# Editing a nanobody against a Paenibacillus SUKH-4 immunity protein

Target, a SUKH-4 immunity protein from Paenibacillus: MISPREFRKKWDSEKNGKLINYSAEHLEKLPLSKEDRLFLSEAGLPASAPPYLEFKTVKNLYDQKNNNCKVKEEYLPIGTTGGGDYVYINTYNRNIIYLDNGNQNKEVFINSTINQLAECILLFSNMIDKAIDTNGEDAYLDNDIPLELITWITNEIKRADPKSLEEGAFWHTELKELINE

Starting nanobody, numbered sequentially along the chain: QVQLVESGGGLVQAGGSLRLSCAASGRTSRLYIIGWFRQAPGKEREIVGAITSGFGDTYYADSVRGRVTISRDYAQNTVYLQMNSLKPEDTAVYYCAAPPKYVEGLVIREEDARYWGQGTQVTVSS

Modelled complex:
């Protein structure tokens, strides 16, 4: 499991954008585990990251989400998918999920913890960089990803969070998209 | 393949309003950012504004600020450009376009956009 300091060290802010600064004071007021608070305060999350994820501070999301959304009490919003579905920490079990608005808000599993989410994002960003080095700047856009690199990213995500590759989980779906059907 | 299709262009009198639509389809219907561009006769293509896929944050160029609104319908996978108080200088071909990657600050340069629609003509009569 990647540490907050290891993630911050490995994240290339010039290439991938800056990490969000989360206020330890605001995080302390939230029903988060000590481990989740520490990760957010010491490392943070990127404002955007492949594949098509966006993140904001909890304060900003709380201020924006004022329509009495009947989301379960355990769901703390942290971001969105590219389709506008909110991404949550489930504060009861630490899981990262999104609610699929197009499928009656069915819960979709992303990662077991925020640490594993961050590590999978880093690995996927690294896979894109390797694809670009091999097949040029449009490699990811054109879905021109070498098979050995698809194998590599699959094995790395399995090592980081094997549950994220179960049928129907977010990363399983995203890795399946890399395989030209 | 992502496909973008504009619609809603036409002839309108100065001071009028028009709503353009950009329907997205294909493999990656959930793009990071969709932007609106326009190209007036004899001019270079310029950004009008953009909206993010996730949170719906918007950017508007100074030339149209206060007169346009970009919005999104996730169920229809469509982005709208509502234009009000139209002027003859708004006459242009309007394109929706998307970069393959997130663009910090929402200002999409023409060279960053990978996916383009065919364009829809807007003509504002004096």
């Amino acid at each position: 499991m990647i540490s907050p300091r290891e993630f911050r060290k490995k994240w290339d802010s010039e290439k991938n954008g800056k990490l969000i600064n989360y206020s330890a004071e605001h995080l302390e007021k939230l029903p988060l585990s000590k481990e989740d608070r520490l990760f957010l305060s010491e490392a943070g999350l990127p404002a955007s990251a492949p594949p098509y994820l966006e993140f904001k501070t909890v304060k900003n999301l709380y201020d924006q989400k004022n329509n009495n959304c009947k989301v379960k009490e355990e769901y703390l919003p942290i971001g969105t998918t590219g389709g506008g579905d909110y991404v949550y920490i489930n504060t009861y079990n630490r899981n990262i999920i999104y609610l699929d608005n197009g499928n009656q808000n069915k819960e979709v599993f992303i990662n077991s913890t925020i640490n594993q989410l961050a590590e999978c994002i880093l690995l996927f960003s690294n896979m894109i960089d390797k694809a670009i080095d091999t097949n040029g700047e449009d490699a990811y856009l054109d879905n021109d990803i070498p098979l050995e690199l698809i194998t590599w990213i699959t094995n790395e995500i399995k090592r980081a969070d094997p549950k994220s590759l179960e049928e129907g989980a977010f990363w399983h779906t995203e890795l399946k998209e890399l395989i030209n059907e | 393949q992502v496909q973008l299709v504009e619609s809603g262009g036409g002839l309108v009198q100065a001071g009028g309003s028009l709503r353009l639509s950009c329907a997205a389809s294909g493999r990656t219907s959930r793009l990071y950012i969709i932007g609106w561009f326009r190209q007036a006769p004899g001019k270079e293509r310029e950004i009008v504004g953009a909206i993010t896929s996730g949170f719906g944050d918007t950017y508007y160029a100074d030339s149209v600020r206060g007169r346009v609104t970009i919005s999104r319908d996730y169920a229809q996978n469509t982005v709208y450009l509502q234009m009000n108080s139209l002027k003859p200088e708004d006459t242009a071909v309007y394109y929706c376009a998307a970069p393959p990657k997130y663009v910090e600050g929402l200002v999409i340069r023409e060279e960053d956009a990978r996916y383009w629609g065919q364009g829809t003509q807007v003509t504002v009569s004096s």

All structures and effects described here come from computational prediction, and real binding may differ.

## Step 1: Y32M

Replacing Tyr32 in CDR1 with methionine greatly increases predicted affinity. The tyrosine rests against the target's Tyr52, whereas the methionine lies along target residues Ser48, Ala49 and Pro50. A flexible, nonpolar chain plausibly fits these small residues better than a rigid ring can.

The change also spreads through the binder. Leu31 meets the target's Leu141, while Ser53 and Glu104 gain backbone hydrogen bonds with target Glu54 and Lys18, respectively. Ser53 leaves target Gly82, and the binder's Phe55 leaves target Tyr86. Some of the benefit may therefore come from reseating the whole nanobody. The Y32M design becomes the incumbent.

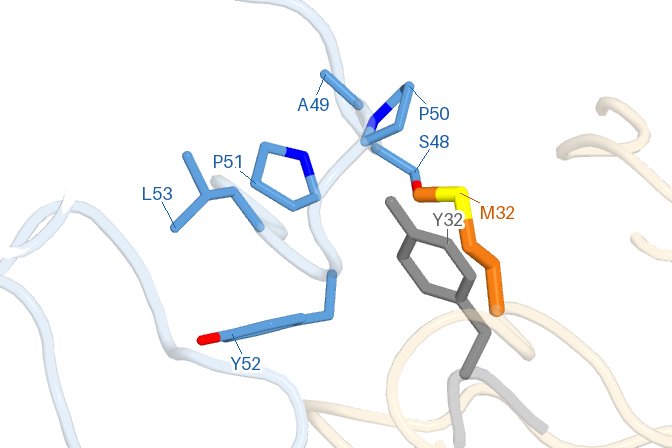
Y32M beside target residues Ser48 through Leu53, with the old side chain in gray, the new one in orange and the target's residues in blue. These views use one predicted model apiece and draw its polar contacts as dashes; the text goes by what most predictions agree on, which may be fewer bonds.

## Step 2: S29W

Predicted affinity decreases when Ser29 in CDR1 becomes tryptophan. Both side chains touch the target's Tyr52, and tryptophan adds a hydrogen bond to it. Nearby, the binder's Arg30 gains a hydrogen bond to the backbone of target Glu177, while Arg27 loses one to the backbone of target Asn180. These exchanges do not clearly account for the decline, though the bulky ring may disturb the loop. Ser29 stays.

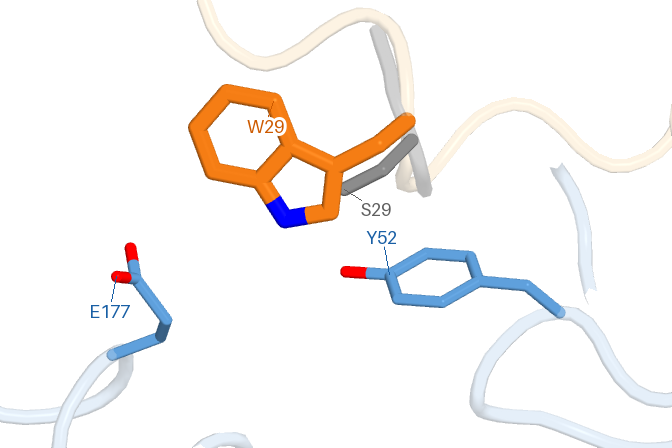
S29W with the target's Tyr52 and Glu177.

## Step 3: Y115K

Lysine in place of Tyr115 in CDR3 increases predicted affinity. The tyrosine contacts the target's Leu141 and hydrogen-bonds to its Asp142. Lysine keeps the leucine contact and turns the hydrogen bond into a salt bridge. Its hydrocarbon stem and positive tip seem well matched to a hydrophobic residue sitting beside an acidic one.

Elsewhere in the binder, Gln1 reaches target Asp142, Arg27 and Arg30 both hydrogen-bond to the backbone of target Glu177, and Leu31 loses contact with target Leu141. The incumbent now carries Y32M+Y115K.

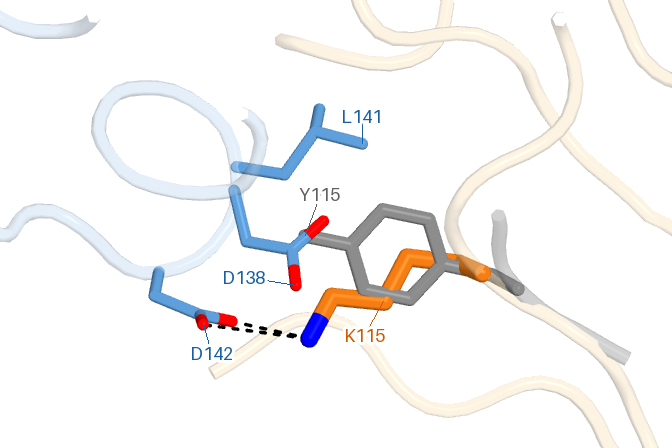
Y115K with target residues Asp138, Leu141 and Asp142.

## Step 4: R27G

Changing Arg27 in CDR1 to glycine decreases predicted affinity. The arginine lies against the target's Asn143 and engages target Glu177 through both a salt bridge and a backbone hydrogen bond. Glycine makes no lasting contact, and the binder's Arg30 also loses its bond to the Glu177 backbone. The long, charged side chain appears to tether CDR1 to the target's C-terminal region, and the incumbent keeps it.

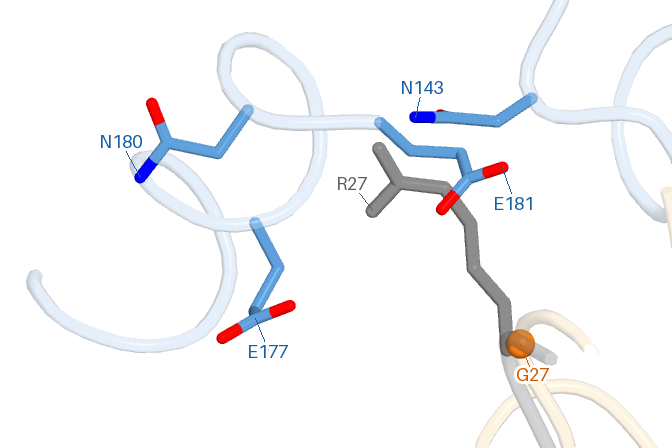
R27G near the target's Asn143, Glu177, Asn180 and Glu181.

## Step 5: K101Y

With tyrosine replacing Lys101 in CDR3, predicted affinity is essentially unchanged. The lysine hydrogen-bonds to the target's Asn16 and forms a salt bridge with its Asp129, while the tyrosine finds no stable partner. The lost interactions evidently contribute little on balance, perhaps because water competes well for these polar groups. The edit is not carried forward.

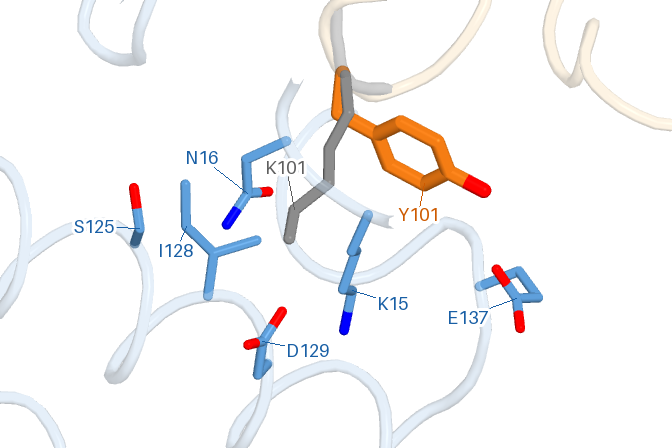
K101Y with target residues Lys15, Asn16, Ser125, Ile128, Asp129 and Glu137.

## Step 6: S53E

Glutamate at position 53 in CDR2 leaves predicted affinity about level. Like the serine it replaces, it makes a backbone hydrogen bond with the target's Glu54, an interaction that need not depend on the binder's side chain. The only addition is a hydrogen bond from the binder's Arg27 to the backbone of target Glu181. The position seems to tolerate a longer, acidic residue without profiting from it, and Ser53 remains.

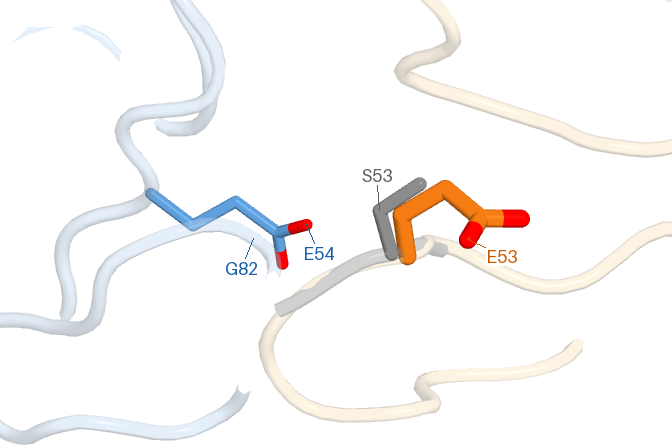
S53E beside the target's Glu54 and Gly82.

## Step 7: R30T

Predicted affinity decreases on shortening Arg30 in CDR1 to threonine. The arginine nestles against target Tyr140 and Asn143, and hydrogen-bonds to Asn143 and to the backbones of Tyr140 and Glu177. Threonine touches the target's Tyr140 and Leu141 but preserves none of those bonds.

The binder's Arg27 picks up a hydrogen bond to target Asn143 and a contact with target Glu177, which does not make up the difference. Arginine probably suits this site because its long reach and multiple donors let it join parts of the target that are far apart in sequence. Arg30 is retained.

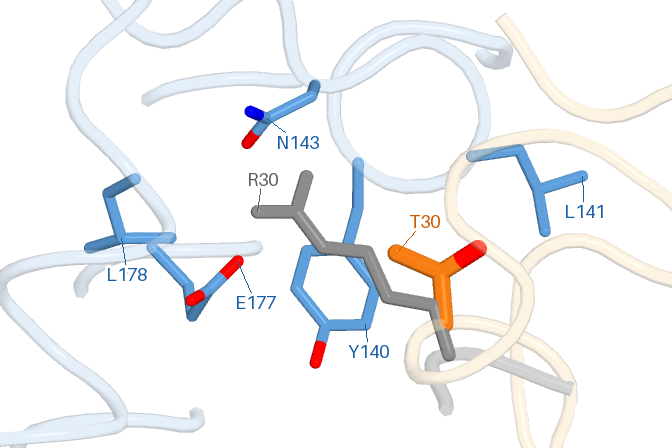
R30T among target residues Tyr140, Leu141, Asn143, Glu177 and Leu178.

## Step 8: P100A

Exchanging Pro100 in CDR3 for alanine increases predicted affinity. Both residues touch the target's Leu141 and no other contact changes, so the contacts do not explain the gain. One possibility is that removing the proline ring lets the loop settle more comfortably while a methyl group still covers the leucine. The incumbent becomes Y32M+P100A+Y115K.

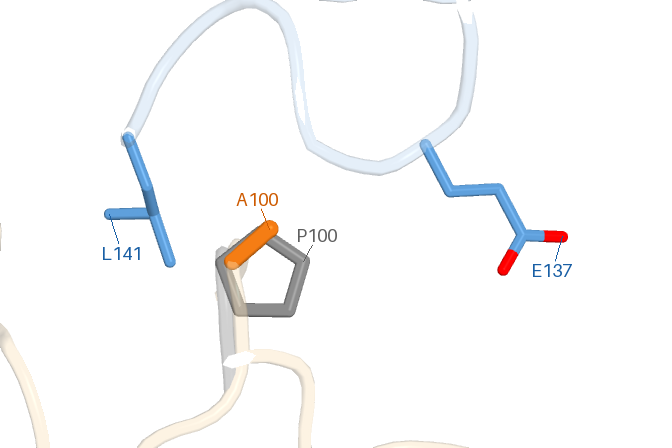
P100A with the target's Glu137 and Leu141.

## Step 9: G54L

Leucine in place of Gly54 in CDR2 decreases predicted affinity. It keeps the glycine's backbone hydrogen bond with target Glu54 and adds side-chain contacts with target Tyr52, Leu53, Glu54, Thr80 and Thr81.

Other binder residues shift in response. Met32 comes away from target Ala49 and Pro50, and framework residue Tyr74 trades target Gly84 for a contact with Tyr52 and a hydrogen bond to the Gly83 backbone. The leucine may act as a wedge, making its own contacts at the expense of a better overall fit. The incumbent keeps glycine.

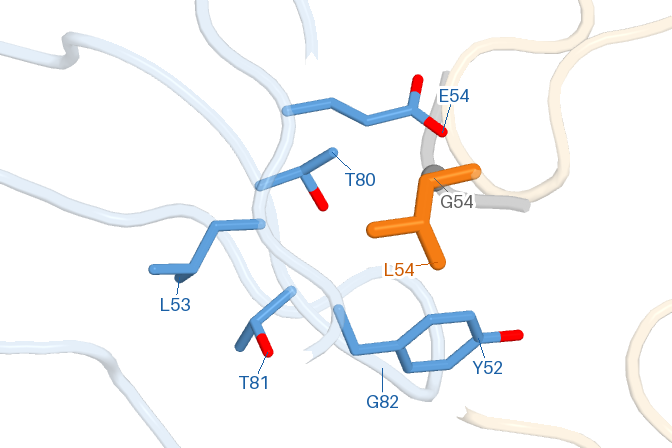
G54L among the target's Tyr52, Leu53, Glu54, Thr80, Thr81 and Gly82.

## Step 10: K115R

Swapping Lys115 in CDR3 for arginine makes no appreciable difference to predicted affinity. Arginine preserves the contact with target Leu141 and the salt bridge with target Asp142, and adds a salt bridge to target Asp138. Taken with step 3, this suggests that a long, positive side chain is what matters here and that an extra acidic partner adds little. Lys115 stays.

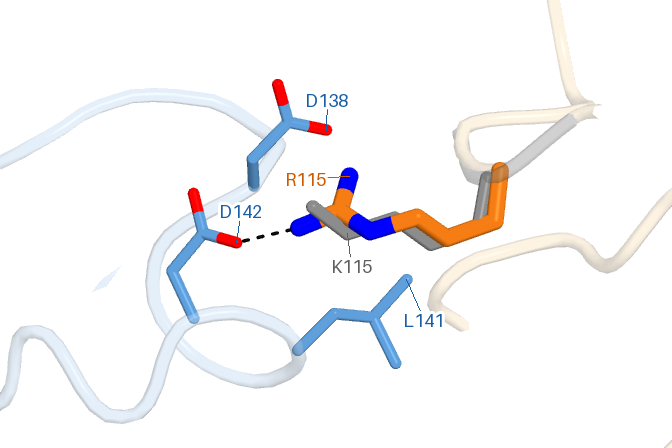
K115R with target residues Asp138, Leu141 and Asp142.

## Step 11: F55Y

Predicted affinity decreases when the binder's Phe55, in CDR2, becomes tyrosine. Either ring sits among target residues Glu54, Phe55, Lys56, Leu61, Gly79 and Thr80, and the backbone hydrogen bond with Glu54 persists. The new hydroxyl even brings a hydrogen bond to the backbone of target Gly79. A likely reading is that placing a polar group in this partly hydrophobic pocket costs more, in lost hydration or crowding, than the bond repays. The edit is dropped.

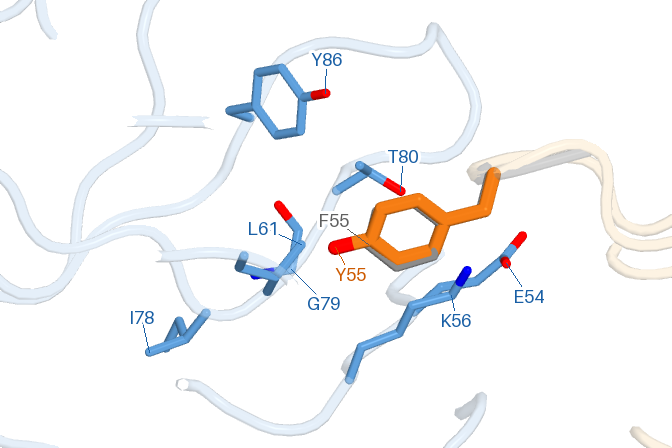
F55Y with the target's Glu54, Lys56, Leu61, Ile78, Gly79, Thr80 and Tyr86.

## Step 12: E104W

Putting tryptophan at position 104 in CDR3 decreases predicted affinity. The original glutamate hydrogen-bonds to the backbone of target Lys18, while the tryptophan instead leans on target Ala47.

The binder's Lys101 gains a hydrogen bond to target Ser125, and Val103 meets target Asn16. However, binder residues Tyr74, Ala100 and Arg114 lose contact with target Gly84, Leu141 and Asp138, respectively. The large ring seems to displace CDR3, giving up a polar anchor for a modest hydrophobic contact. Glu104 remains in the incumbent.

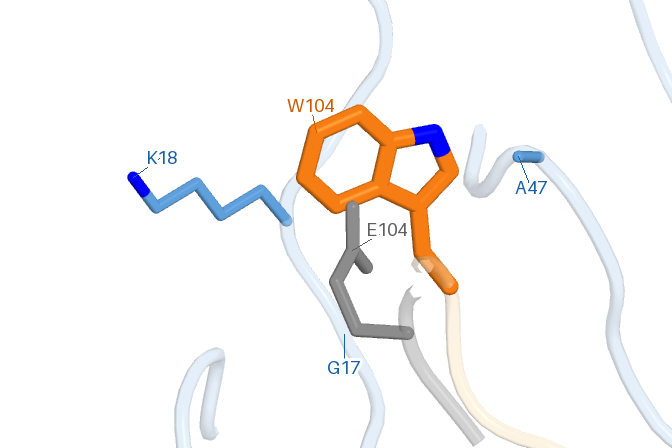
E104W near the target's Gly17, Lys18 and Ala47.

## Step 13: D57G

Reducing Asp57 in CDR2 to glycine decreases predicted affinity. The aspartate forms a salt bridge with target Lys56, although it also lies close to the negative charge of target Glu54. Glycine has neither interaction. In addition, the binder's Arg114 loses its salt bridge to target Glu137, while Met32 gains contact with target Ser48. The attraction to Lys56 appears to outweigh the repulsion, though the distant loss and a more flexible loop could also contribute. Asp57 is kept.

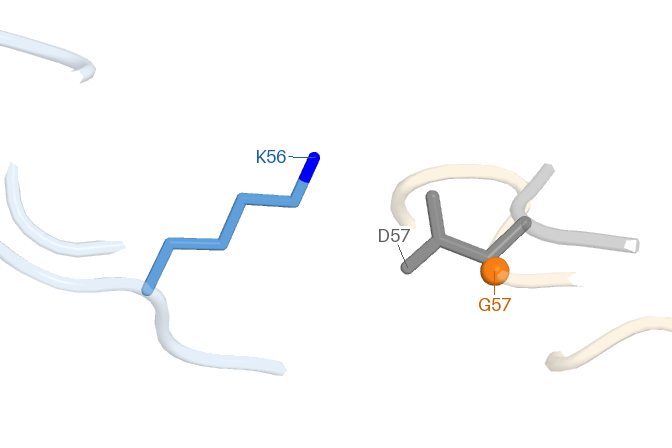
D57G beside the target's Lys56.

## Step 14: R27G

Applied to the incumbent that now includes P100A, R27G again decreases predicted affinity. In this background, Arg27 of CDR1 touches target Asn143 and hydrogen-bonds to target Asn180. Glycine gives up both, and a new contact between the binder's Arg30 and target Leu141 does not compensate. The arginine's partners differ from those in step 4, which suggests that its reach into this polar region matters more than any particular pairing. Arg27 stays.

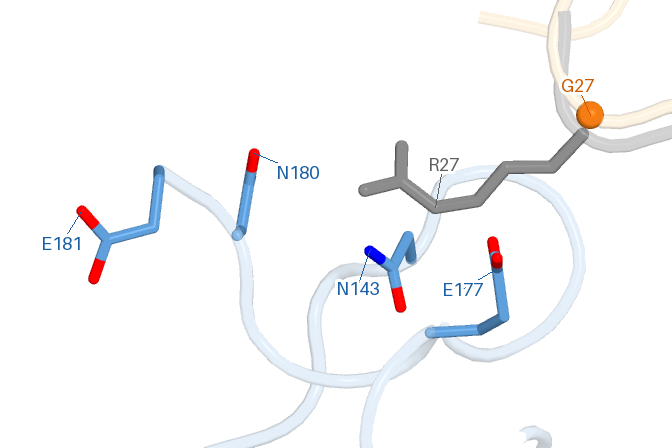
R27G with target residues Asn143, Glu177, Asn180 and Glu181.

## Step 15: F55Q

Glutamine in place of the binder's Phe55 in CDR2 decreases predicted affinity. It keeps the backbone hydrogen bond with target Glu54, stays against target Glu54, Lys56 and Thr80, and adds hydrogen bonds to Lys56 and the Glu54 backbone. It no longer touches the target's Phe55, Leu61 or Gly79, however. The binder's Met32 and Ser53 gain contacts with target Ser48 and Tyr52, respectively.

As with tyrosine, added hydrogen bonding fails to improve on phenylalanine. Both results point to a pocket that prefers an entirely nonpolar side chain, and the incumbent stands.

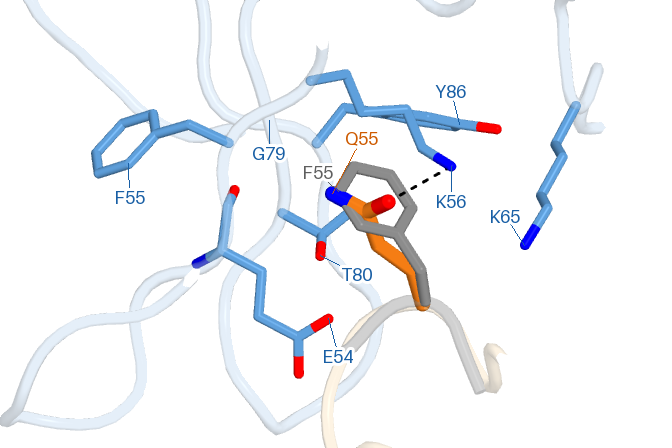
F55Q with the target's Glu54, Phe55, Lys56, Lys65, Gly79, Thr80 and Tyr86.

## The resulting design: Y32M+P100A+Y115K

The best design overall combines the edits from steps 1, 3 and 8. Its predicted affinity is far higher than that of the starting nanobody, and its interface is modelled with confidence.

Final sequence: QVQLVESGGGLVQAGGSLRLSCAASGRTSRLMIIGWFRQAPGKEREIVGAITSGFGDTYYADSVRGRVTISRDYAQNTVYLQMNSLKPEDTAVYYCAAPAKYVEGLVIREEDARKWGQGTQVTVSS

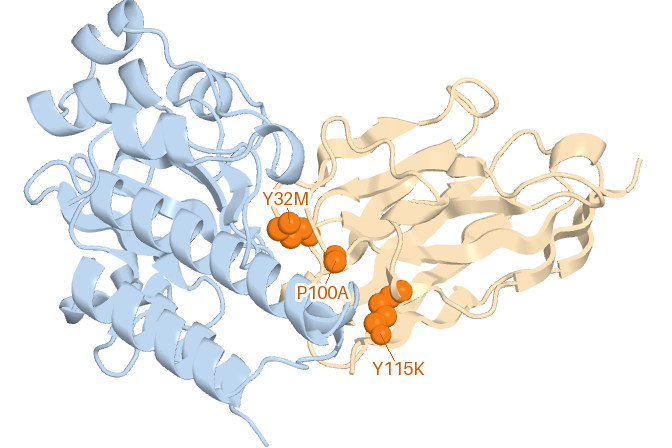
The whole final complex, with the target in pale blue, the binder in pale orange and the side chains that differ from the start as orange spheres.

## What this target wants from a binder

In CDR2, the predictions favor phenylalanine at position 55, filling the pocket around the target's Phe55, Leu61 and Gly79. Binder residues 53 to 55 make backbone hydrogen bonds with target Glu54, and an acidic residue at 57 pairs with target Lys56. Position 54 does better as glycine than as leucine, while 53 accepts serine or glutamate.

In CDR1, they favor a flexible, nonpolar methionine at 32 against the target's Ala49 and Pro50, the edit with the largest predicted gain. Arginines at 27 and 30 supply long hydrogen-bond donors for the region around target Tyr140, Asn143, Glu177 and Asn180.

In CDR3, they favor alanine over proline at 100 and lysine or arginine at 115, both positions touching target Leu141, with the positive charge meeting Asp142. Glutamate at 104 is worth keeping for its bond to the backbone of target Lys18, whereas the salt bridge from position 101 appears dispensable.

The predictions argue against added bulk at binder positions 29, 54 and 104, polar groups at 55, and trimming the charged side chains at 27, 30 and 57. Extra contacts alone are a poor guide on this surface, since several edits add them while predicted affinity holds level or decreases.